Designing a minibinder for a Prevotella methyltransferase

The starting design is a 94-residue helical minibinder that lays its first two helices against the target, methylated-DNA--[protein]-cysteine S-methyltransferase from Prevotella. All structures here are computed, and changes in binding reflect how a prediction model rates each interface, with nothing measured.

Target sequence: MRLLNAECIIAPSAVLEETKKELDEYFAGKRHTFEIPLHPVGTDFQKQVWQALLEIPYGETRTYKEIAQKINKMKGIRAVAQAIGANGISILIPCHRVIGTNRSLTGYAGGIEAKRLLLNIECQNTPYD

Starting binder sequence: QEELDRADQLATVIFFMLYSHVKLAKYAGDKDDKAKVELSLDIFVADLINFIKPSSKETLEAVIKALEEFVKNPENSEVAKKLLDEVKEILKSR

Here is the predicted structure of the unmutated complex.
């Protein structure tokens, strides 16, 4: 019973304490990047996309087209959107910083409400509302 | 090649997402428990599925057992049942 009970999890307690600390700092607006040693599983293309997401600065956004242009225009915007939606570690890999003008390419990574709330945390001095 | 124990990664990802759920729900306000659950469980469900899908049969079975305990909490039951069904379908299709 390891997966949903933190007291029973074999993961090192130091990693869990660091994870808690970094999340507390992020939601307080005091942390802009994470240093938690998590490695998403995926294809080489997916990892290329996720690396591009990690390069979006805190408080900034990019369009799906901009991400596609940054990494490989031969793959096209649809494949990029699918890879963003396949993100297994939301917040840590900041898929919420990608916004689209083409709603047919939206993948679910916590929905529009969660995205809006996360962007508001990152732009506390200049809220999006 | 990877040095990280898969169980340790899963445990850390689960903790990351559950703790994020608590923080995000508090940020959104406490008066609408259903909205807080939906906001965080949507992220949790999508992330967990993406993270576990390449996992072994044994790992998927462990996830199912953990989700069956999670579903027993009424506050988690609606979305967690759907995730449980999705993980069972992944396992069954193998």
């Amino acid at each position: 019973m390891r997966l949903l009970n933190a007291e029973c999890i074999i993961a090192p307690s130091a990693v869990l304490e660091e994870t808690k600390k970094e999340l507390d700092e992020y939601f307080a607006g005091k942390r802009h990047t994470f240093e938690i040693p998590l490695h998403p599983v995926g294809t080489d293309f997916q990892k290329q996309v996720w690396q591009a997401l990690l390069e979006i600065p805190y408080g900034e956004t990019r369009t799906y087209k901009e991400i596609a242009q940054k990494i490989n225009k031969m793959k096209g915007i649809r494949a990029v959107a699918q890879a963003i939606g396949a993100n297994g570690i939301s917040i840590l890999i900041p898929c919420h910083r990608v916004i689209g003008t083409n709603r047919s390419l939206t993948g679910y990574a916590g929905g529009i409400e969660a995205k809006r709330l996360l962007l508001n945390i990152e732009c506390q001095n200049t809220p999006y509302d | 090649q990877e040095e990280l124990d898969r169980a340790d990664q899963l445990a850390t990802v689960i903790f990351f997402m559950l703790y994020s759920h608590v923080k995000l729900a508090k940020y959104a306000g406490d008066k609408d428990d259903k909205a807080k659950v939906e906001l965080s469980l949507d992220i949790f469900v999508a992330d967990l599925i993406n993270f576990i899908k390449p996992s072994s049969k044994e790992t998927l079975e462990a996830v199912i057992k953990a989700l069956e305990e999670f579903v027993k909490n009424p506050e988690n039951s609606e979305v967690a049942k759907k995730l449980l069904d999705e993980v069972k379908e992944i396992l069954k299709s193998r």

On binder helix 1, F16 sits among target T19, L23, F34, I36, I89, I91 and L92, with binder F15 and Y19 lying along the adjoining target helix. Binder helix 2 runs past target G110, E113 and A114. Each candidate makes replacements in the running best binder and is compared with it.

What happens with L18D and K23R in helix 1? The candidate underperforms badly in silico and has no reliable pose. Binder K23 had formed a salt bridge with target D24, which arginine could in principle keep. Binder L18 had no steady target contact, so a charge there may instead disturb the binder's own packing.

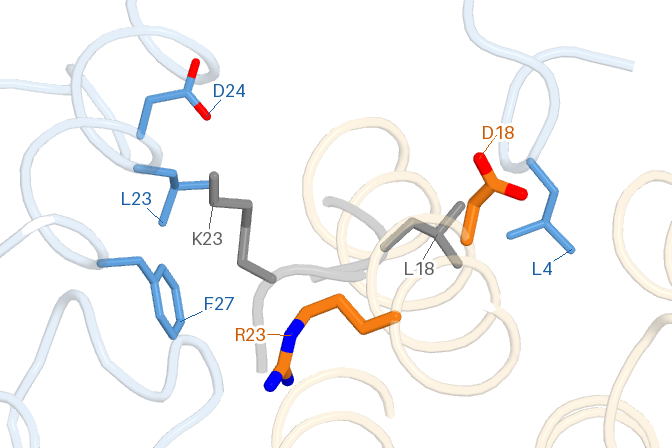
K23R and L18D, laid onto the earlier design's pose near target L23, D24 and F27, with old side chains gray, new ones orange and target residues blue. Each close-up shows one of several predicted models, with close polar atoms joined by dashes; the description keeps to bonds found in a majority of the models.

How do M17N and Y27M in helix 1 fare? They outperform the start in silico and become the running best. Binder M17 only grazed target S90, whereas asparagine hydrogen-bonds to the backbone of target G88. The flexible methionine at 27 keeps target I121 and trades L117 for F27. The pose also shifts, adding contacts with target P12, I89 and F27, so the gain may be spread widely.

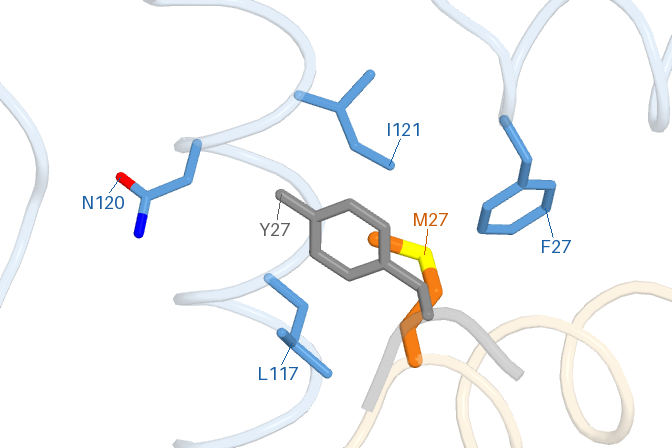
Y27M among target F27, L117, N120 and I121.

What about D8M in helix 1 with S40H in helix 2? In silico, this pair underperforms by a wide margin. Binder position 8 touches target P12 either way. Binder S40 had hydrogen-bonded to the backbone of target G110, but histidine only brushes G110 and G111, and the pose moves. A ring may be too bulky for so close an approach.

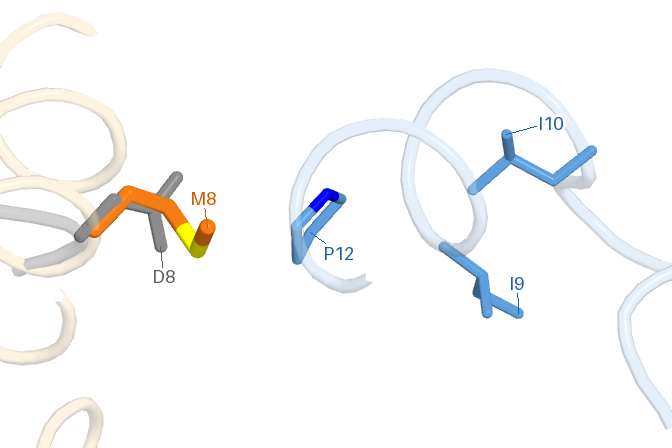
D8M beside target I9, I10 and P12.

What follows from E2V, near the N-terminus, and F16S in helix 1? The candidate underperforms in silico. Binder position 2 had little contact to lose. Serine at 16 retains only target L92 from the whole hydrophobic pocket, and binder T12 and V13 leave target L38 as the pose shifts. The emptied pocket is the likelier cause.

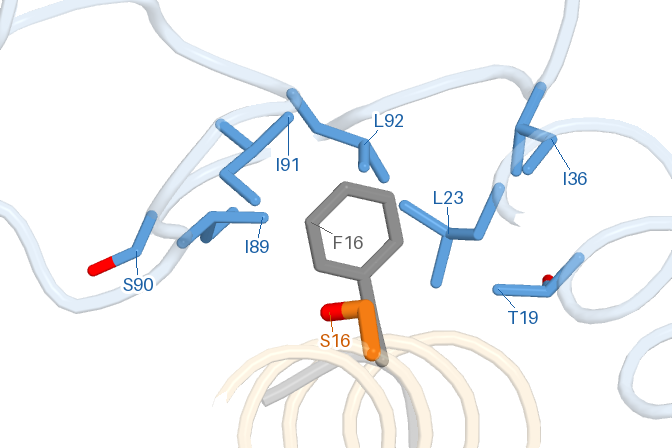
F16S with target T19, L23, I36, I89, I91 and L92.

How does helix 1 take Q9F and S20F? The result underperforms severely in silico, with no dependable placement. Binder Q9 had lightly touched target P37, L38 and H39, while S20 rested against target F27. Either large ring could crowd the interface.

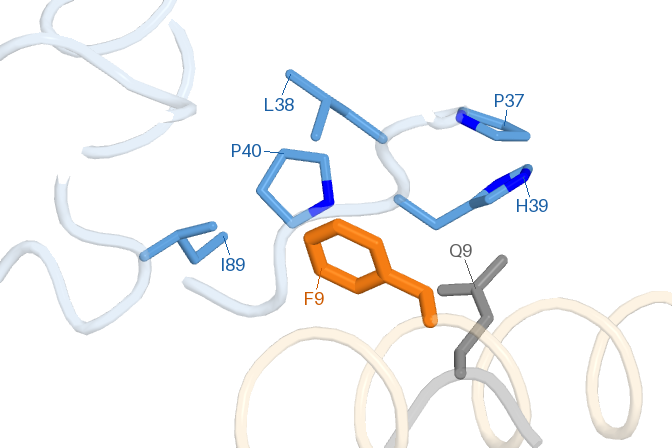
Q9F near target P37, L38 and H39.

What do Q1K, at the N-terminus, and F16Y in helix 1 do? They underperform heavily in silico, leaving the pose uncertain. Binder Q1 had no steady contact, so suspicion falls on tyrosine, which brings a polar hydroxyl to the greasy pocket that F16 filled.

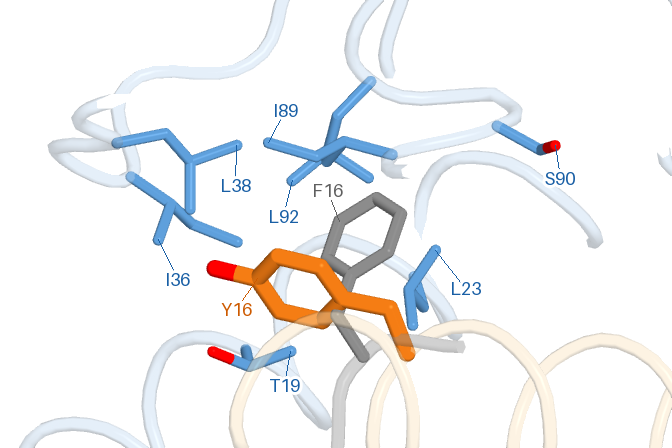
F16Y with target T19, L23, I36, I89 and L92.

Where do K23Q in helix 1 and D33K in helix 2 lead? This candidate outperforms the running best in silico and replaces it. Binder Q23 still lies against target F27 but gives up the salt bridge to D24, which thus appears dispensable. Binder D33 had put a negative charge beside target E113. Lysine keeps the contact without that repulsion, a plausible source of the gain.

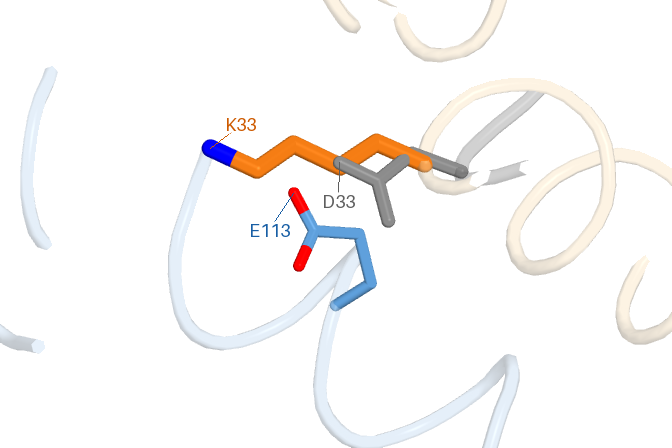
D33K beside target E113.

What is the effect of Y19F and M27Y in helix 1? The pair underperforms sharply in silico, and no trustworthy pose emerges. Phenylalanine lacks the hydroxyl with which binder Y19 hydrogen-bonded to target D24, a bond that may matter more with the salt bridge gone. Restoring tyrosine at 27 could also upset the fit against target F27 and I121.

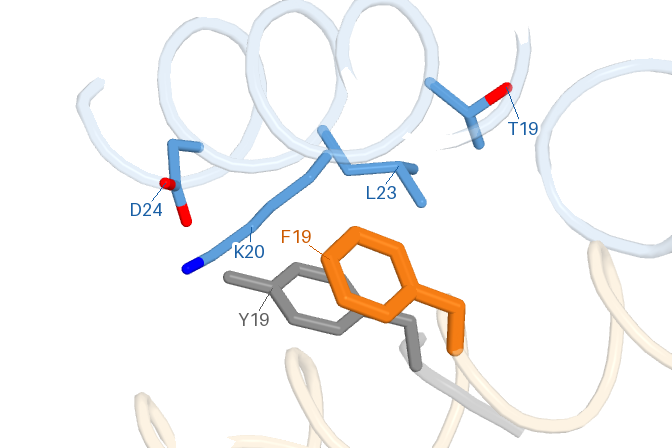
Y19F with target T19, K20, L23 and D24.

How do Q9I, F15S and Y19R, all in helix 1, compare? Together they greatly underperform in silico, without a settled pose. Isoleucine's side chain cannot repeat the hydrogen bond from binder Q9 to the target H39 backbone. The other replacements remove the rings covering target L16, T19, K20 and L23. Any of these losses could contribute.

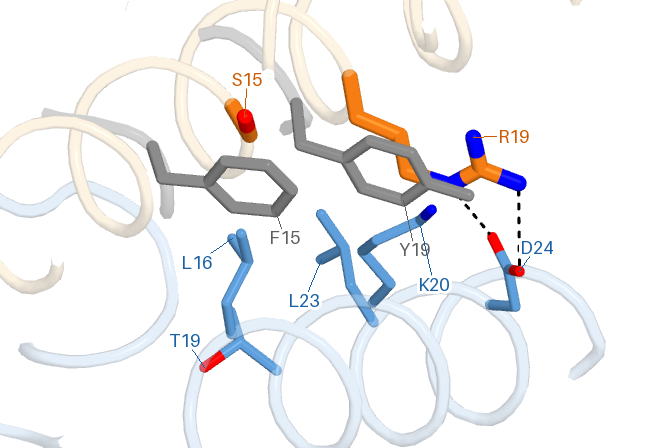
Y19R and F15S along target L16, T19, K20, L23 and D24.

What comes of Q9N and V13I in helix 1, plus F70L in helix 3? The trio outperforms in silico and is carried forward. The shorter binder N9 keeps the bond to the target H39 backbone. Binder I13 meets target L38 and I89 as valine did, perhaps more snugly with its extra carbon. Position 70 makes no steady target contact, and the contacts alone do not explain the gain.

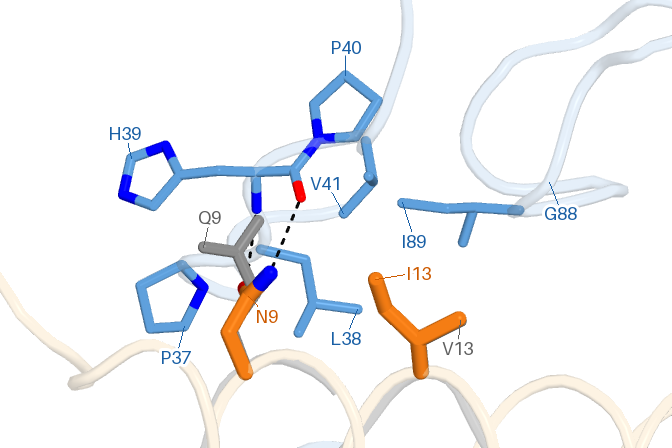
V13I and Q9N near target L38, H39 and I89.

What if F16Y in helix 1 comes with E69V in helix 3? The candidate substantially underperforms in silico. Binder Y16 hydrogen-bonds to the backbone of target G88, I89 and S90 but loses T19, F34, I36 and I91. Binder V69 drops the glutamate's contact with target L16. The new bonds seem a poor exchange for hydrophobic packing.

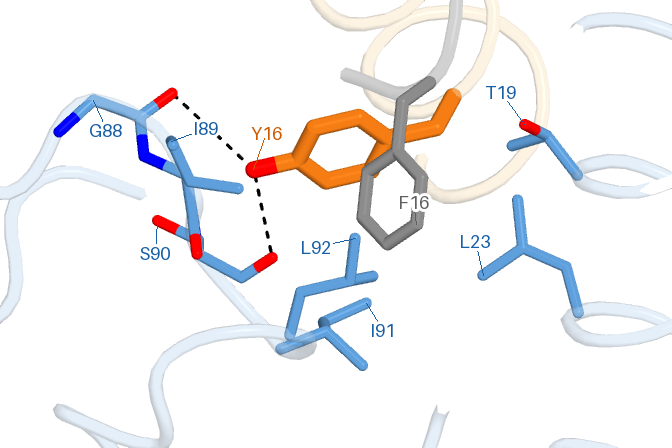
F16Y with target L23, G88, I89, S90 and L92.

How does the design respond to Y19I and L24I in helix 1? It underperforms drastically in silico and cannot be placed with confidence. Isoleucine at 19 offers neither a ring nor a bond to target D24. Binder L24 had nestled against target F27, L117 and L118, where a side chain branching nearer the backbone may fit less well.

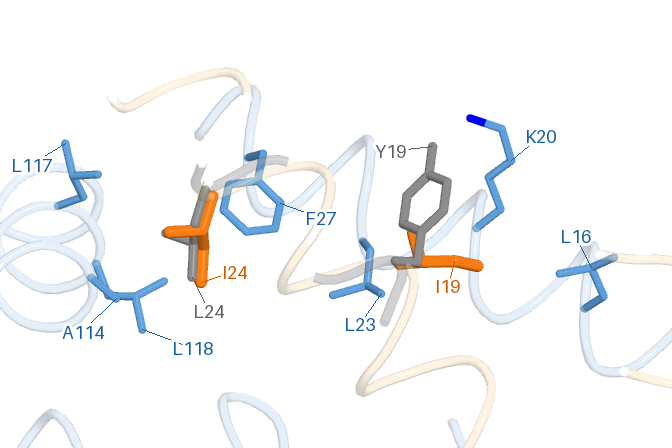
L24I and Y19I near target K20, L23, F27, L117 and L118.

What do H21M in helix 1 and K36E in helix 2 bring? They outperform in silico, giving a new running best. Binder position 21 loses only a faint touch on target G110. Binder K36 had no steady contact, but glutamate lies against target E113 and hydrogen-bonds to its backbone. That bond may outweigh the closeness of like charges.

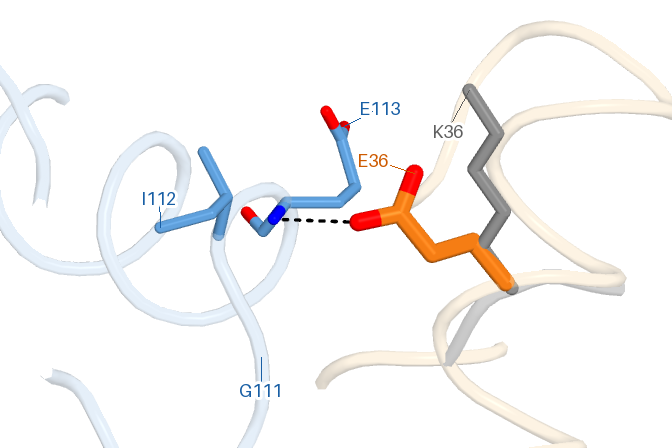
K36E beside target G111, I112 and E113.

What about S20T in helix 1 with F44M and D47R in helix 2? In silico, the combination underperforms. Binder T20 keeps target F27 and adds I91. Binder positions 44 and 47, without steady contacts in the running best, now skim target S90 and bond to the G85 backbone, respectively. These added contacts do not account for the decline.

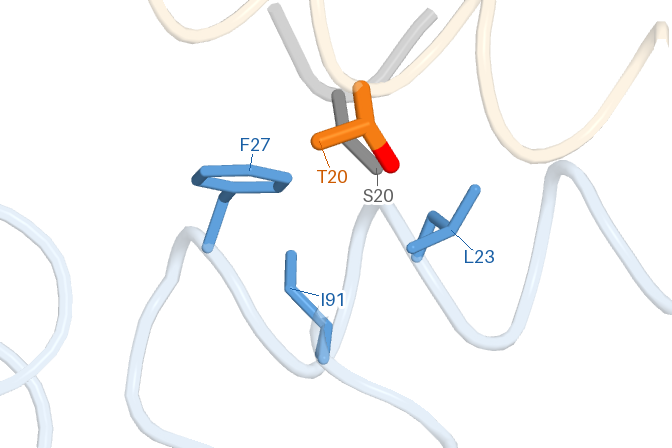
S20T with target L23, F27 and I91.

How does S20T fare alongside D8L, also in helix 1? This pairing underperforms in silico. Binder L8 gains target P12 and T20 reaches I91, while binder E3 and L4 lose target H39 and V15. Threonine's extra methyl may crowd the site, although it is never tested alone.

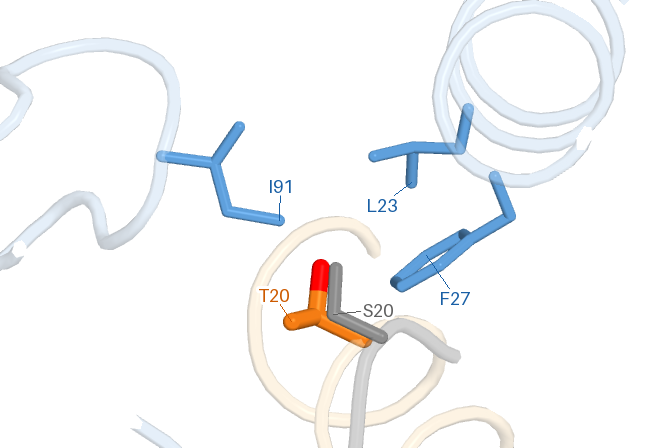
S20T near target L23, F27 and I91.

What results from F15L in helix 1 and E36D in helix 2? The candidate falls far behind, underperforming in silico. Binder L15 keeps target L16 and T19 but misses K20, and binder D36 loses the backbone bond to target E113. Both smaller side chains seem to lack the necessary reach.

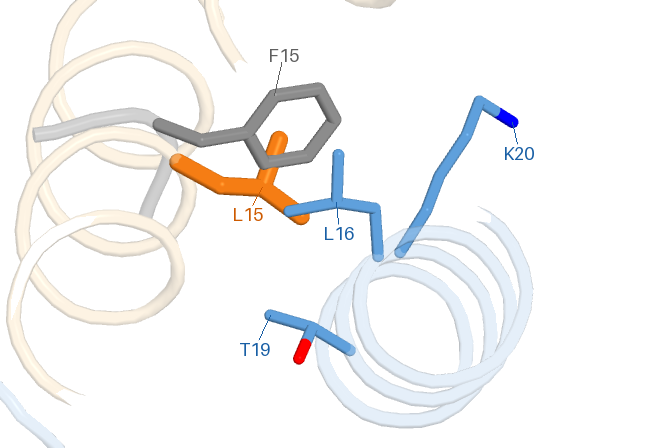
F15L against target L16, T19 and K20.

What happens with F16I and N17P in helix 1? They underperform by a long way in silico, and the pose shifts. Binder I16 holds only target T19, L23 and L92 of the pocket. Proline at 17 forfeits the bond to target G88 and probably distorts the helix.

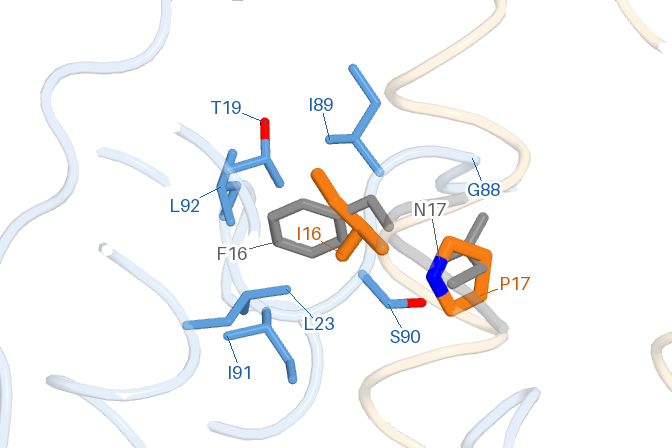
F16I and N17P near target T19, L23, G88 and L92.

The overall best carries Q9N, V13I, M17N, H21M, K23Q, Y27M, D33K, K36E and F70L. It far outperforms the start in silico, with a confidently predicted interface.

Final binder sequence: QEELDRADNLATIIFFNLYSMVQLAKMAGDKDKKAEVELSLDIFVADLINFIKPSSKETLEAVIKALEELVKNPENSEVAKKLLDEVKEILKSR

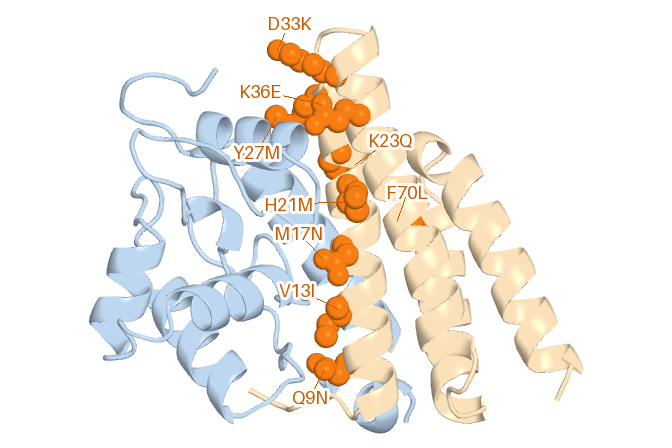
The whole final complex, with the target pale blue, the binder pale orange and side chains that differ from the start as orange spheres.

Because the replacements come in groups, lessons about single positions remain inferences. The predictions favor a hydrophobic core on binder helix 1: phenylalanine at 16 for the pocket around target L23, I89 and L92, phenylalanine at 15 along the target helix, and tyrosine at 19 bonding to target D24. Aliphatic binder I13 covers target L38 and I89, while L24 and M27 cover the patch around target F27, L117 and I121.

Around this core, the predictions favor polar side chains that reach the target backbone, with binder N9 bonding to H39, N17 to G88, E36 to E113 and S40 to G110. They disfavor candidates that enlarge binder S20 or S40, shorten E36, replace F15, F16 or Y19, or put charge at 18 or proline at 17. Extra contacts alone do not ensure better predicted binding.